Editing a minibinder against an AcrR family regulator

The target was an AcrR family transcriptional regulator from Actinomycetospora. Its site combined hydrophobic helix surfaces, charged side chains and a proline-rich loop near the C-terminus.

Target sequence: MTDVSSRPLRADAARNHRAIVAAAREAFEEVGPDVPLEEVARRAGVGPSTLYRRFGGRDELVNAVFSEYFVETVEPLFSRVGAEPDPGRAVAVLVEGIARAFVHQRGILRAAKDAGAFTPELVLRFVGPMHDLVERAKEQGAVRSDLEARDLPAVAHMLASIAAPFGSEVEPRTWDRYLAFLVDGLTAGAERTALPPLPPPPRAEVAERLGCSDRSRT

Starting minibinder, 64 residues: MKIKMKRPKNEEDFIRQAEEVEDEVREEIEELRREGSGESEERIAELIEFLRFWRVLQLILLKL

Co-folded model of the target and the binder:
Amino acid sequence: MTDVSSRPLRADAARNHRAIVAAAREAFEEVGPDVPLEEVARRAGVGPSTLYRRFGGRDELVNAVFSEYFVETVEPLFSRVGAEPDPGRAVAVLVEGIARAFVHQRGILRAAKDAGAFTPELVLRFVGPMHDLVERAKEQGAVRSDLEARDLPAVAHMLASIAAPFGSEVEPRTWDRYLAFLVDGLTAGAERTALPPLPPPPRAEVAERLGCSDRSRT
Amino acid sequence: MKIKMKRPKNEEDFIRQAEEVEDEVREEIEELRREGSGESEERIAELIEFLRFWRVLQLILLKL
Repeated sequence: MTDVSSRPLRADAARNHRAIVAAAREAFEEVGPDVPLEEVARRAGVGPSTLYRRFGGRDELVNAVFSEYFVETVEPLFSRVGAEPDPGRAVAVLVEGIARAFVHQRGILRAAKDAGAFTPELVLRFVGPMHDLVERAKEQGAVRSDLEARDLPAVAHMLASIAAPFGSEVEPRTWDRYLAFLVDGLTAGAERTALPPLPPPPRAEVAERLGCSDRSRT
Repeated sequence: MKIKMKRPKNEEDFIRQAEEVEDEVREEIEELRREGSGESEERIAELIEFLRFWRVLQLILLKL
């Protein structure tokens, strides 16, 4: 015997949650991070009051959507990277995964930035695994000895920038070509140009990059 | 870690909040150095690597 009143209410709540999250991700991508919440509700097939009761406001909705994006997309990427026994290939898998996120998840990433969802706690979850991967790859001679883990998101961003001007997925052979070109630059080799060391993060230089300040300080 | 980033008003506010995070992380490192335990050394190494990532990540996010 089934409790009809209890089961429909729980199923309706779960269905509304999934519908609102899916609609928000779609709306952030198609319209942008400032899309009206009424538009999100319309896409989800719920009333605006239902959306506000479930999530509160814009920042709360964005945080909920970003949390589910994290579970669905980011965690599996790191699992695939961790399952790769060759650290050189693991680095390549990670670089491509980050680049694809910058291309295909741009709307939620922009919304998350605007909502302050890239918290130190979130970032700290990746720092160790990325550092450990790069150090293992260097120890096994799979990547250049002067590679730093922070280079990986920068390289991924460079690859992703090829796709952004077109608004659509880059032709696969073009993507594969530049992925290979960039990843080959990360490999170990006897005839590599030495990388300049990356500076420590300076406290004042970010505020000064807009201005007339002389950046030639020691 | 106690710092939370809030919704930035503009790019300058975003950068300012990111710098505040850096400052708080540096202070936490100094507190952990005073403690001197093995667990503190592991955490210090993690926080140092965080500072290296944080600057690059903030620059990428500004480009989104």

All structures and binding outcomes here were computed, and none was measured. Each variant was made from the best design so far, and its edits were carried forward only where I say so.

The binder bearing Asp23→Trp, Arg55→Trp and Leu61→Tyr was predicted to engage the target far less tightly than the starting design. Binder position 23 lost its salt bridge to target Arg203, position 55 moved from target Pro202 to Pro199, and the pose shifted. Tyr61 stayed against target Lys113 and Phe118 and added a hydrogen bond to the Lys113 backbone. The lost charge pair and the added bulk were both plausible causes.

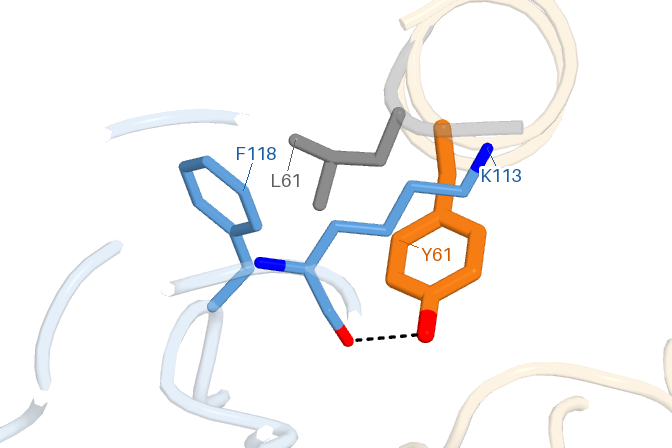
Leu61→Tyr beside target Lys113 and Phe118, with the old side chain gray, the new one orange and target residues blue. These views use one predicted model apiece and draw its polar contacts as dashes; a bond that most other predictions lack is treated as absent in the text.

In silico, Glu49→Leu, Leu59→Arg and Ile60→Thr left affinity about the same. Binder Leu49 kept target His131 but lost Val127, while the smaller Thr60 kept target Phe102 and His157 but lost Pro153. Position 59 had no lasting contact either way. Binder Leu64 picked up target Phe102, which may have offset the thinner packing.

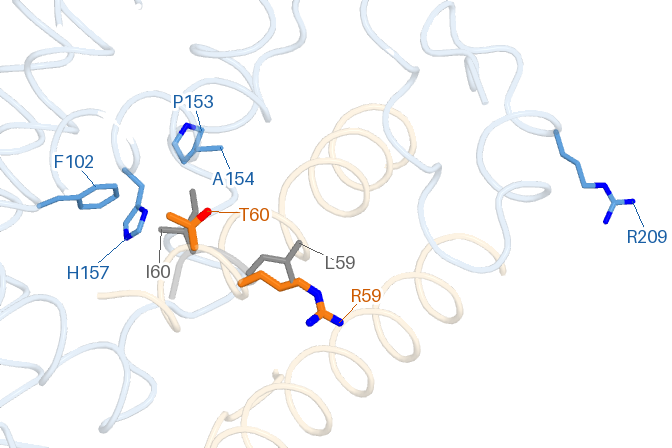
Ile60→Thr and Leu59→Arg, with target Phe102, Pro153, Ala154 and His157.

Predicted binding strength for the Phe50→Leu, Leu51→Pro and Arg52→Glu variant was lower than for the best design so far. Binder Leu50 retained target Pro120, Val123 and Leu124 but no longer reached Val127. Glu52 lay against target Arg150 without forming a salt bridge. Leu51 had only grazed the target, but proline lacks the backbone NH that a helix relies on, so it may have strained the binder's second helix.

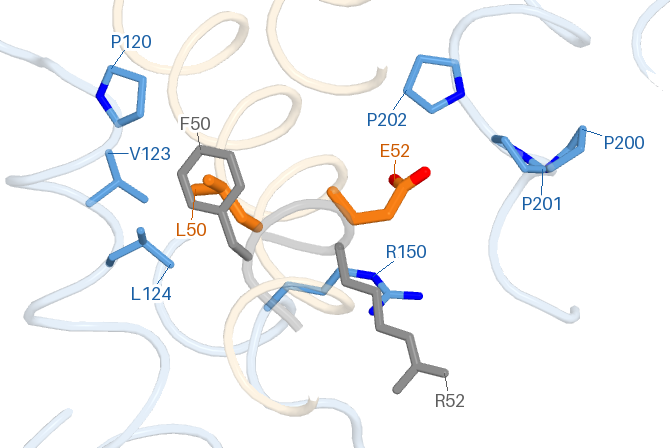
Phe50→Leu and Arg52→Glu, with target Pro120, Val123, Leu124 and Arg150.

The modeled complex suggested that Glu22→Arg did not appreciably change binding. This position in the binder's first helix went from no stable contact to brushing target Pro201. Elsewhere, binder Phe50 lost target Val127 and binder Trp54 lost target Pro120, so neither contact appeared indispensable.

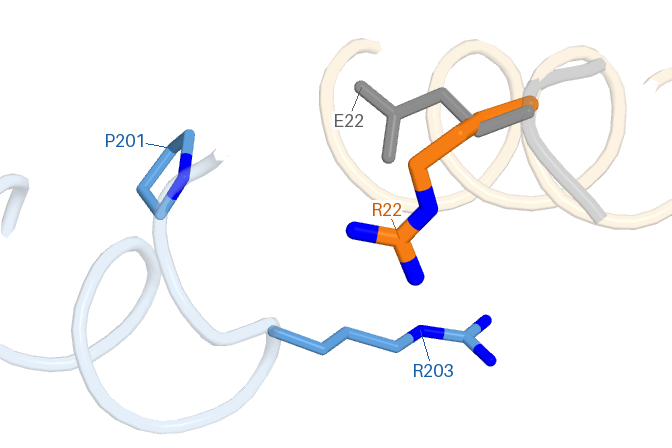
Glu22→Arg, with target Pro201 and Arg203.

Variant Phe53→Leu behaved as an improved binder in the predictions and was carried forward. From the second helix, phenylalanine had touched target Val127, Met130, Ala149, Arg150 and Pro153. Leucine gave up Ala149 and Arg150 and gained Val123, while binder Met5 settled against target Gly116, Thr119 and Pro120. A smaller, branched side chain probably fitted this hydrophobic patch better than the flat ring.

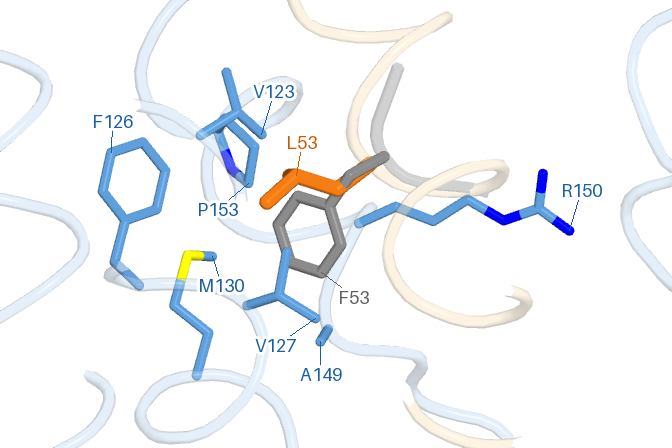
Phe53→Leu among target Val123, Val127, Met130, Ala149, Arg150 and Pro153.

Pro8→Ala, Phe14→Tyr and Arg52→Lys were together computed to be affinity-enhancing, and all were kept. Binder Lys52 remained close to the like charge of target Arg150, as arginine had been, but added a salt bridge to target Glu148. Tyr14 preserved the packing against target Lys113, and Ala8 nearly let go of target Asp114. The salt bridge was an appealing explanation, though no variant isolated it.

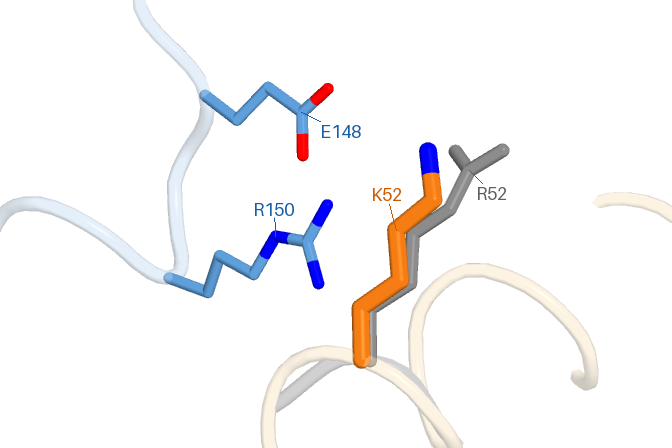
Arg52→Lys, with target Glu148 and Arg150.

The binder bearing Tyr14→Leu, Glu49→Arg and Leu64→Glu was expected to hold the target less tightly than the best design so far. Binder positions 14 and 49 still touched target Lys113 and His131, respectively. The terminal residue traded its packing against target Leu109 and Arg110 for hydrogen bonds to Arg110 and His157. Those bonds may not have repaid the lost hydrophobic contact and the cost of stripping water from a carboxylate, though the other edits could have contributed.

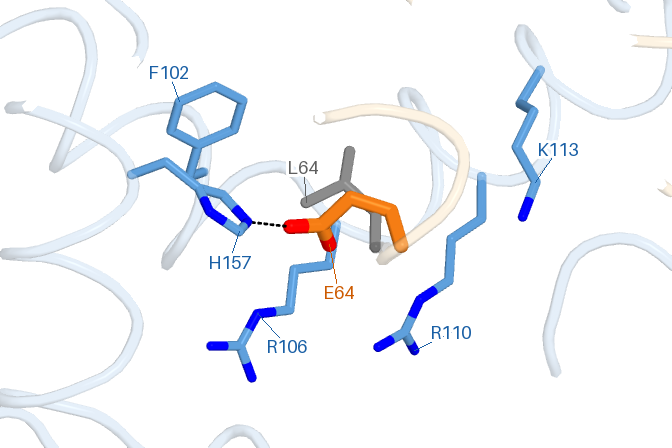
Leu64→Glu near target Phe102, Arg110 and His157, with the old binder laid onto the new pose.

In silico, Glu49→Trp made no real difference to affinity. Binder Glu49 had rested on target His131, and tryptophan kept that contact while also reaching target Val127. Since the extra packing brought no evident benefit, this second-helix position seemed tolerant of very different side chains.

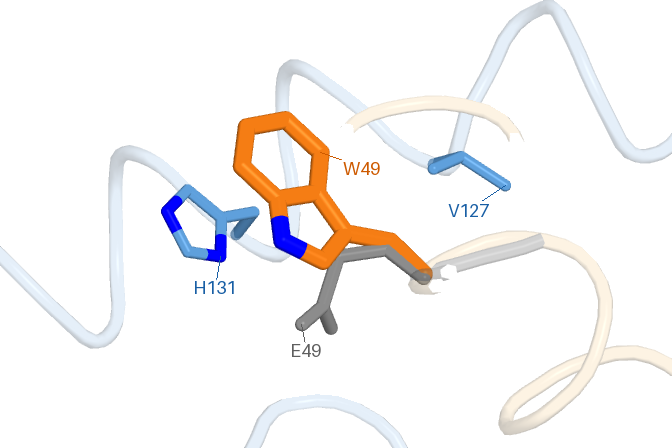
Glu49→Trp beside target Val127 and His131, with the old binder overlaid on the new pose.

Computed binding strength with Met1→Leu, Ser40→Gly and Lys63→Gln was about level with the best design so far. Binder Leu1 covered target Pro120 just as methionine had, and position 40 stayed off the target. Gln63 turned a glancing contact with target His157 into a hydrogen bond, and the backbone of binder Leu64 bonded to target Arg110. Such bonds compete with water, which may explain the lack of gain.

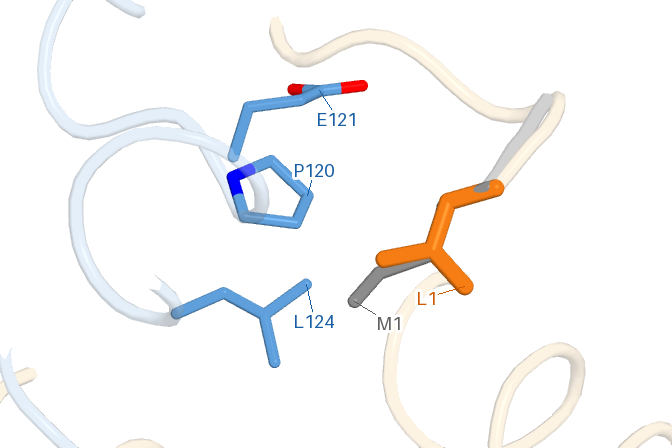
Met1→Leu near target Pro120, Glu121 and Leu124, with the old binder overlaid on the new pose.

Modeling suggested that Met5→Ile, Leu53→Arg and Ile60→Lys loosened binding drastically. The variant could not be placed reliably, so its contacts were unknown. Binder Met5 had touched target Gly116, Leu53 had sat in the patch around target Val123 and Met130, and Ile60 had lain against target Phe102, Pro153 and His157. Putting positive charges into those last two largely nonpolar sites was the likeliest problem.

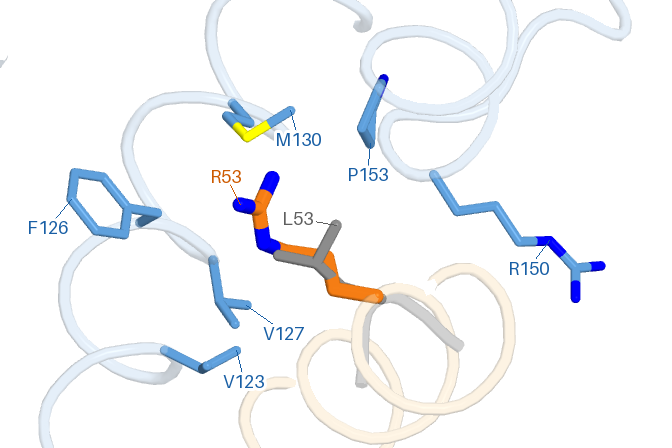
Leu53→Arg among target Val123, Val127, Met130 and Pro153, with the variant laid onto the earlier design's pose.

Variant Ser40→Ala behaved in the calculations as a binder equivalent to the best design so far. Neither side chain made a persistent target contact. Alanine generally favors helices, but any benefit to the second helix did not show.

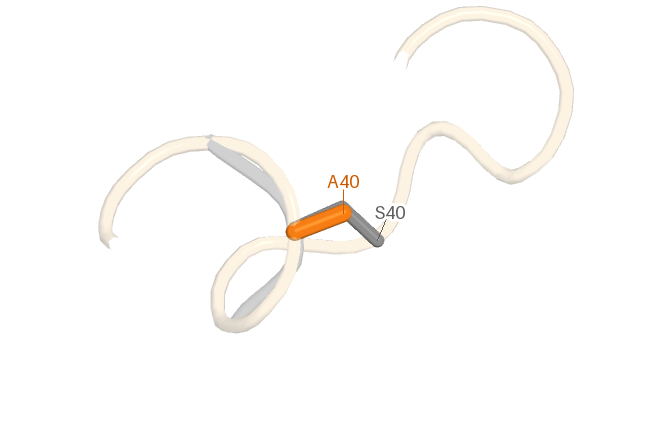
Ser40→Ala, with the old binder overlaid on the new pose and no target residue close enough to draw.

Arg7→Met was predicted to be affinity-neutral. In the binder's N-terminal loop, arginine had formed a salt bridge with target Asp59 and touched Asp114, but it also sat near positively charged target Arg58. Methionine merely rested against Asp59. Losing an attraction and a repulsion together may have evened out, and a new salt bridge from binder Glu30 to target Arg203 may also have compensated.

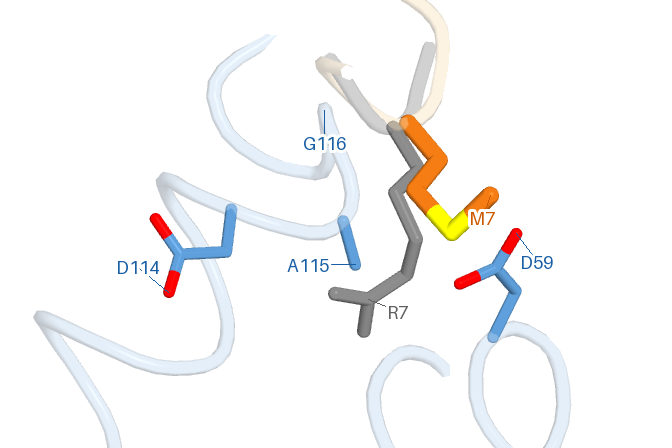
Arg7→Met near target Asp59 and Asp114, with the old binder overlaid on the new pose.

The binder bearing Met5→Arg, Arg7→Pro and Gln58→Asn was modeled as engaging the target about as tightly as the best design so far. Binder Arg5 kept the contact with target Gly116, Pro7 touched target Asp59 and Ala115, and Asn58 lost a faint contact with target Phe118. Again the salt bridge to Asp59 appeared dispensable.

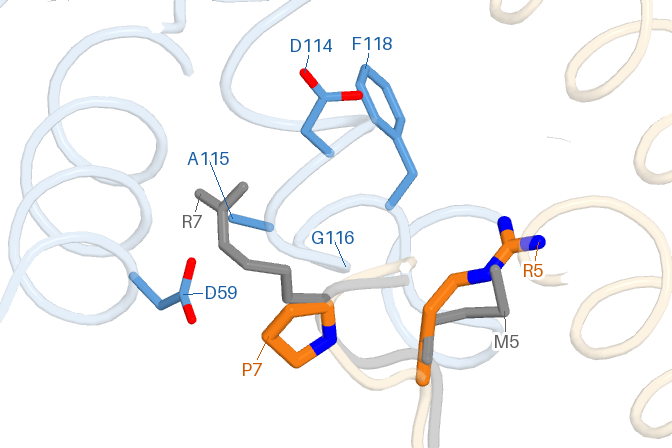
Arg7→Pro and Met5→Arg near target Asp59, Ala115 and Gly116, with the old binder overlaid on the new pose.

In silico, Arg26→Tyr, Glu27→Asp and Ser40→Ala raised affinity, and all were carried forward. In the preceding design, none of these positions had held a stable contact. Now binder Tyr26 lay against target Pro202 and Arg203 and hydrogen-bonded to the Pro201 backbone, while Asp27 formed a salt bridge with Arg203. Binder Glu22, Lys52 and Arg55 also gained packing on this proline stretch. Aromatic rings sit well on prolines, and removing a positive charge probably suited the neighborhood of Arg203. Since Ser40→Ala had been neutral alone, the gain likely came from one or both first-helix edits.

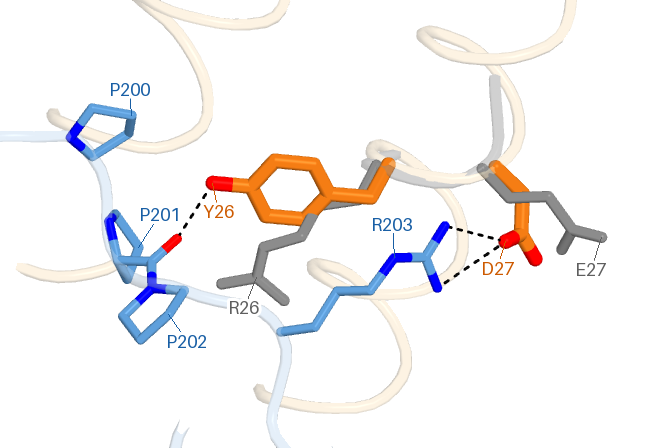
Arg26→Tyr and Glu27→Asp beside target Pro200 through Arg203, with the old binder overlaid on the new pose.

Predicted binding strength for the Met5→Thr, Glu30→Tyr and Trp54→Leu variant was far below that of the best design so far. Binder Trp54 had covered target Thr119, Pro120 and Val123, whereas leucine held none of them. The pose shifted, with Thr5 on target Pro120 instead of Gly116 and Tyr30 on target Leu210, and the salt bridges to target Arg203 and Glu148 were lost. Removing the broad indole may have unseated the binder, though that edit was never tried alone.

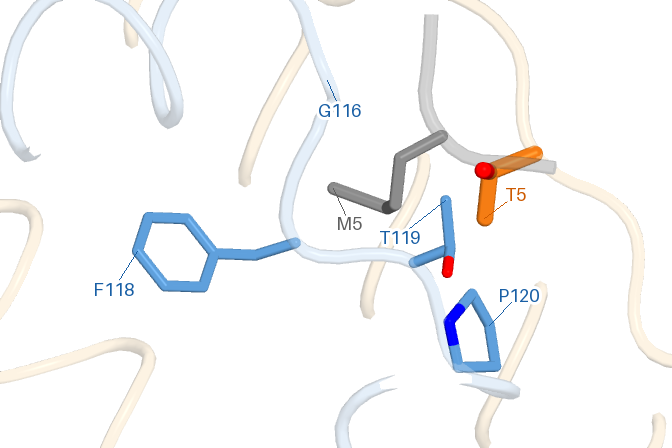
Met5→Thr, with target Gly116, Phe118, Thr119 and Pro120.

The modeled complex suggested that Asp23→Arg, Phe50→Ile and Lys52→Ser greatly loosened binding. Binder position 23 exchanged a hydrogen bond to the target Ala204 backbone for contact with target Leu210. Ile50 kept target Leu124 and Val127 but lost Pro120 and Val123. Ser52 hydrogen-bonded to target Arg150 but gave up the Glu148 salt bridge and the packing against Pro200. Each edit removed something, so the cost could not be assigned to any one.

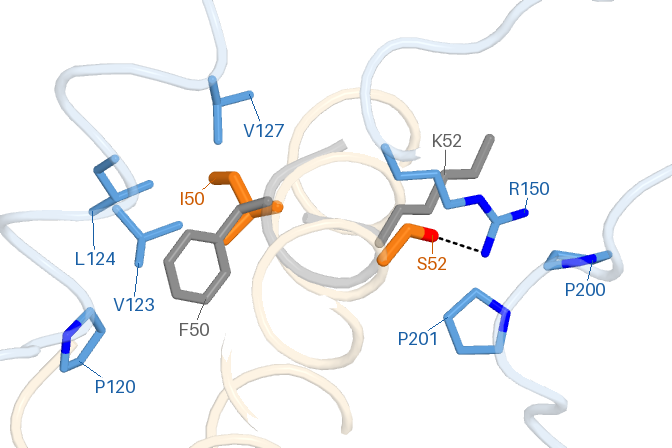
Lys52→Ser and Phe50→Ile, with target Pro120, Val123, Leu124, Val127, Arg150 and Pro200.

The best design overall carried Pro8→Ala, Phe14→Tyr, Arg26→Tyr, Glu27→Asp, Ser40→Ala, Arg52→Lys and Phe53→Leu. It was predicted to bind far better than the start, with a confidently modeled interface.

Final sequence: MKIKMKRAKNEEDYIRQAEEVEDEVYDEIEELRREGSGEAEERIAELIEFLKLWRVLQLILLKL

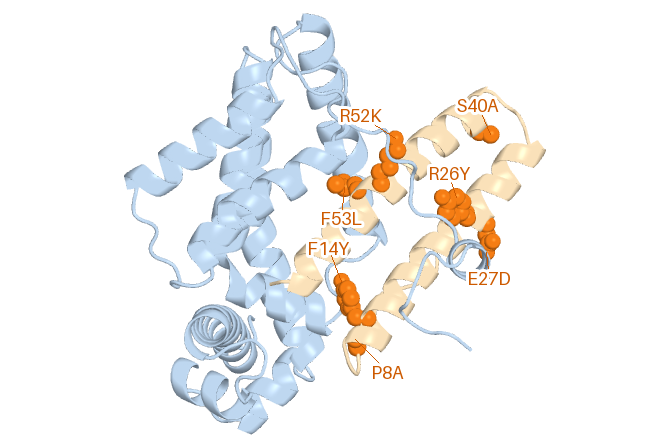
The whole final complex, with the target pale blue, the binder pale orange and side chains that differ from the start as orange spheres.

For this target, the predictions favored a hydrophobic face on the binder's second helix. That meant Phe50 and Trp54 over target Pro120 and Val123, leucine rather than phenylalanine at 53, an uncharged residue at 60 against target Phe102 and His157, and Leu64 just beyond the helix by target Leu109. Around that face, they favored Lys52 paired with target Glu148, Tyr26 along the proline-rich loop and Asp27 paired with target Arg203. Only the gain from Leu53 was shown by a single edit, so the other preferences were inferences from combinations.

Binder positions 1, 7, 40 and 49 tolerated substitution. The predictions disfavored variants that put positive charges at 53 and 60, shrank the aromatics at 50 or 54, replaced Asp23 with something bulky, placed a carboxylate side chain at 64 or introduced proline into the second helix.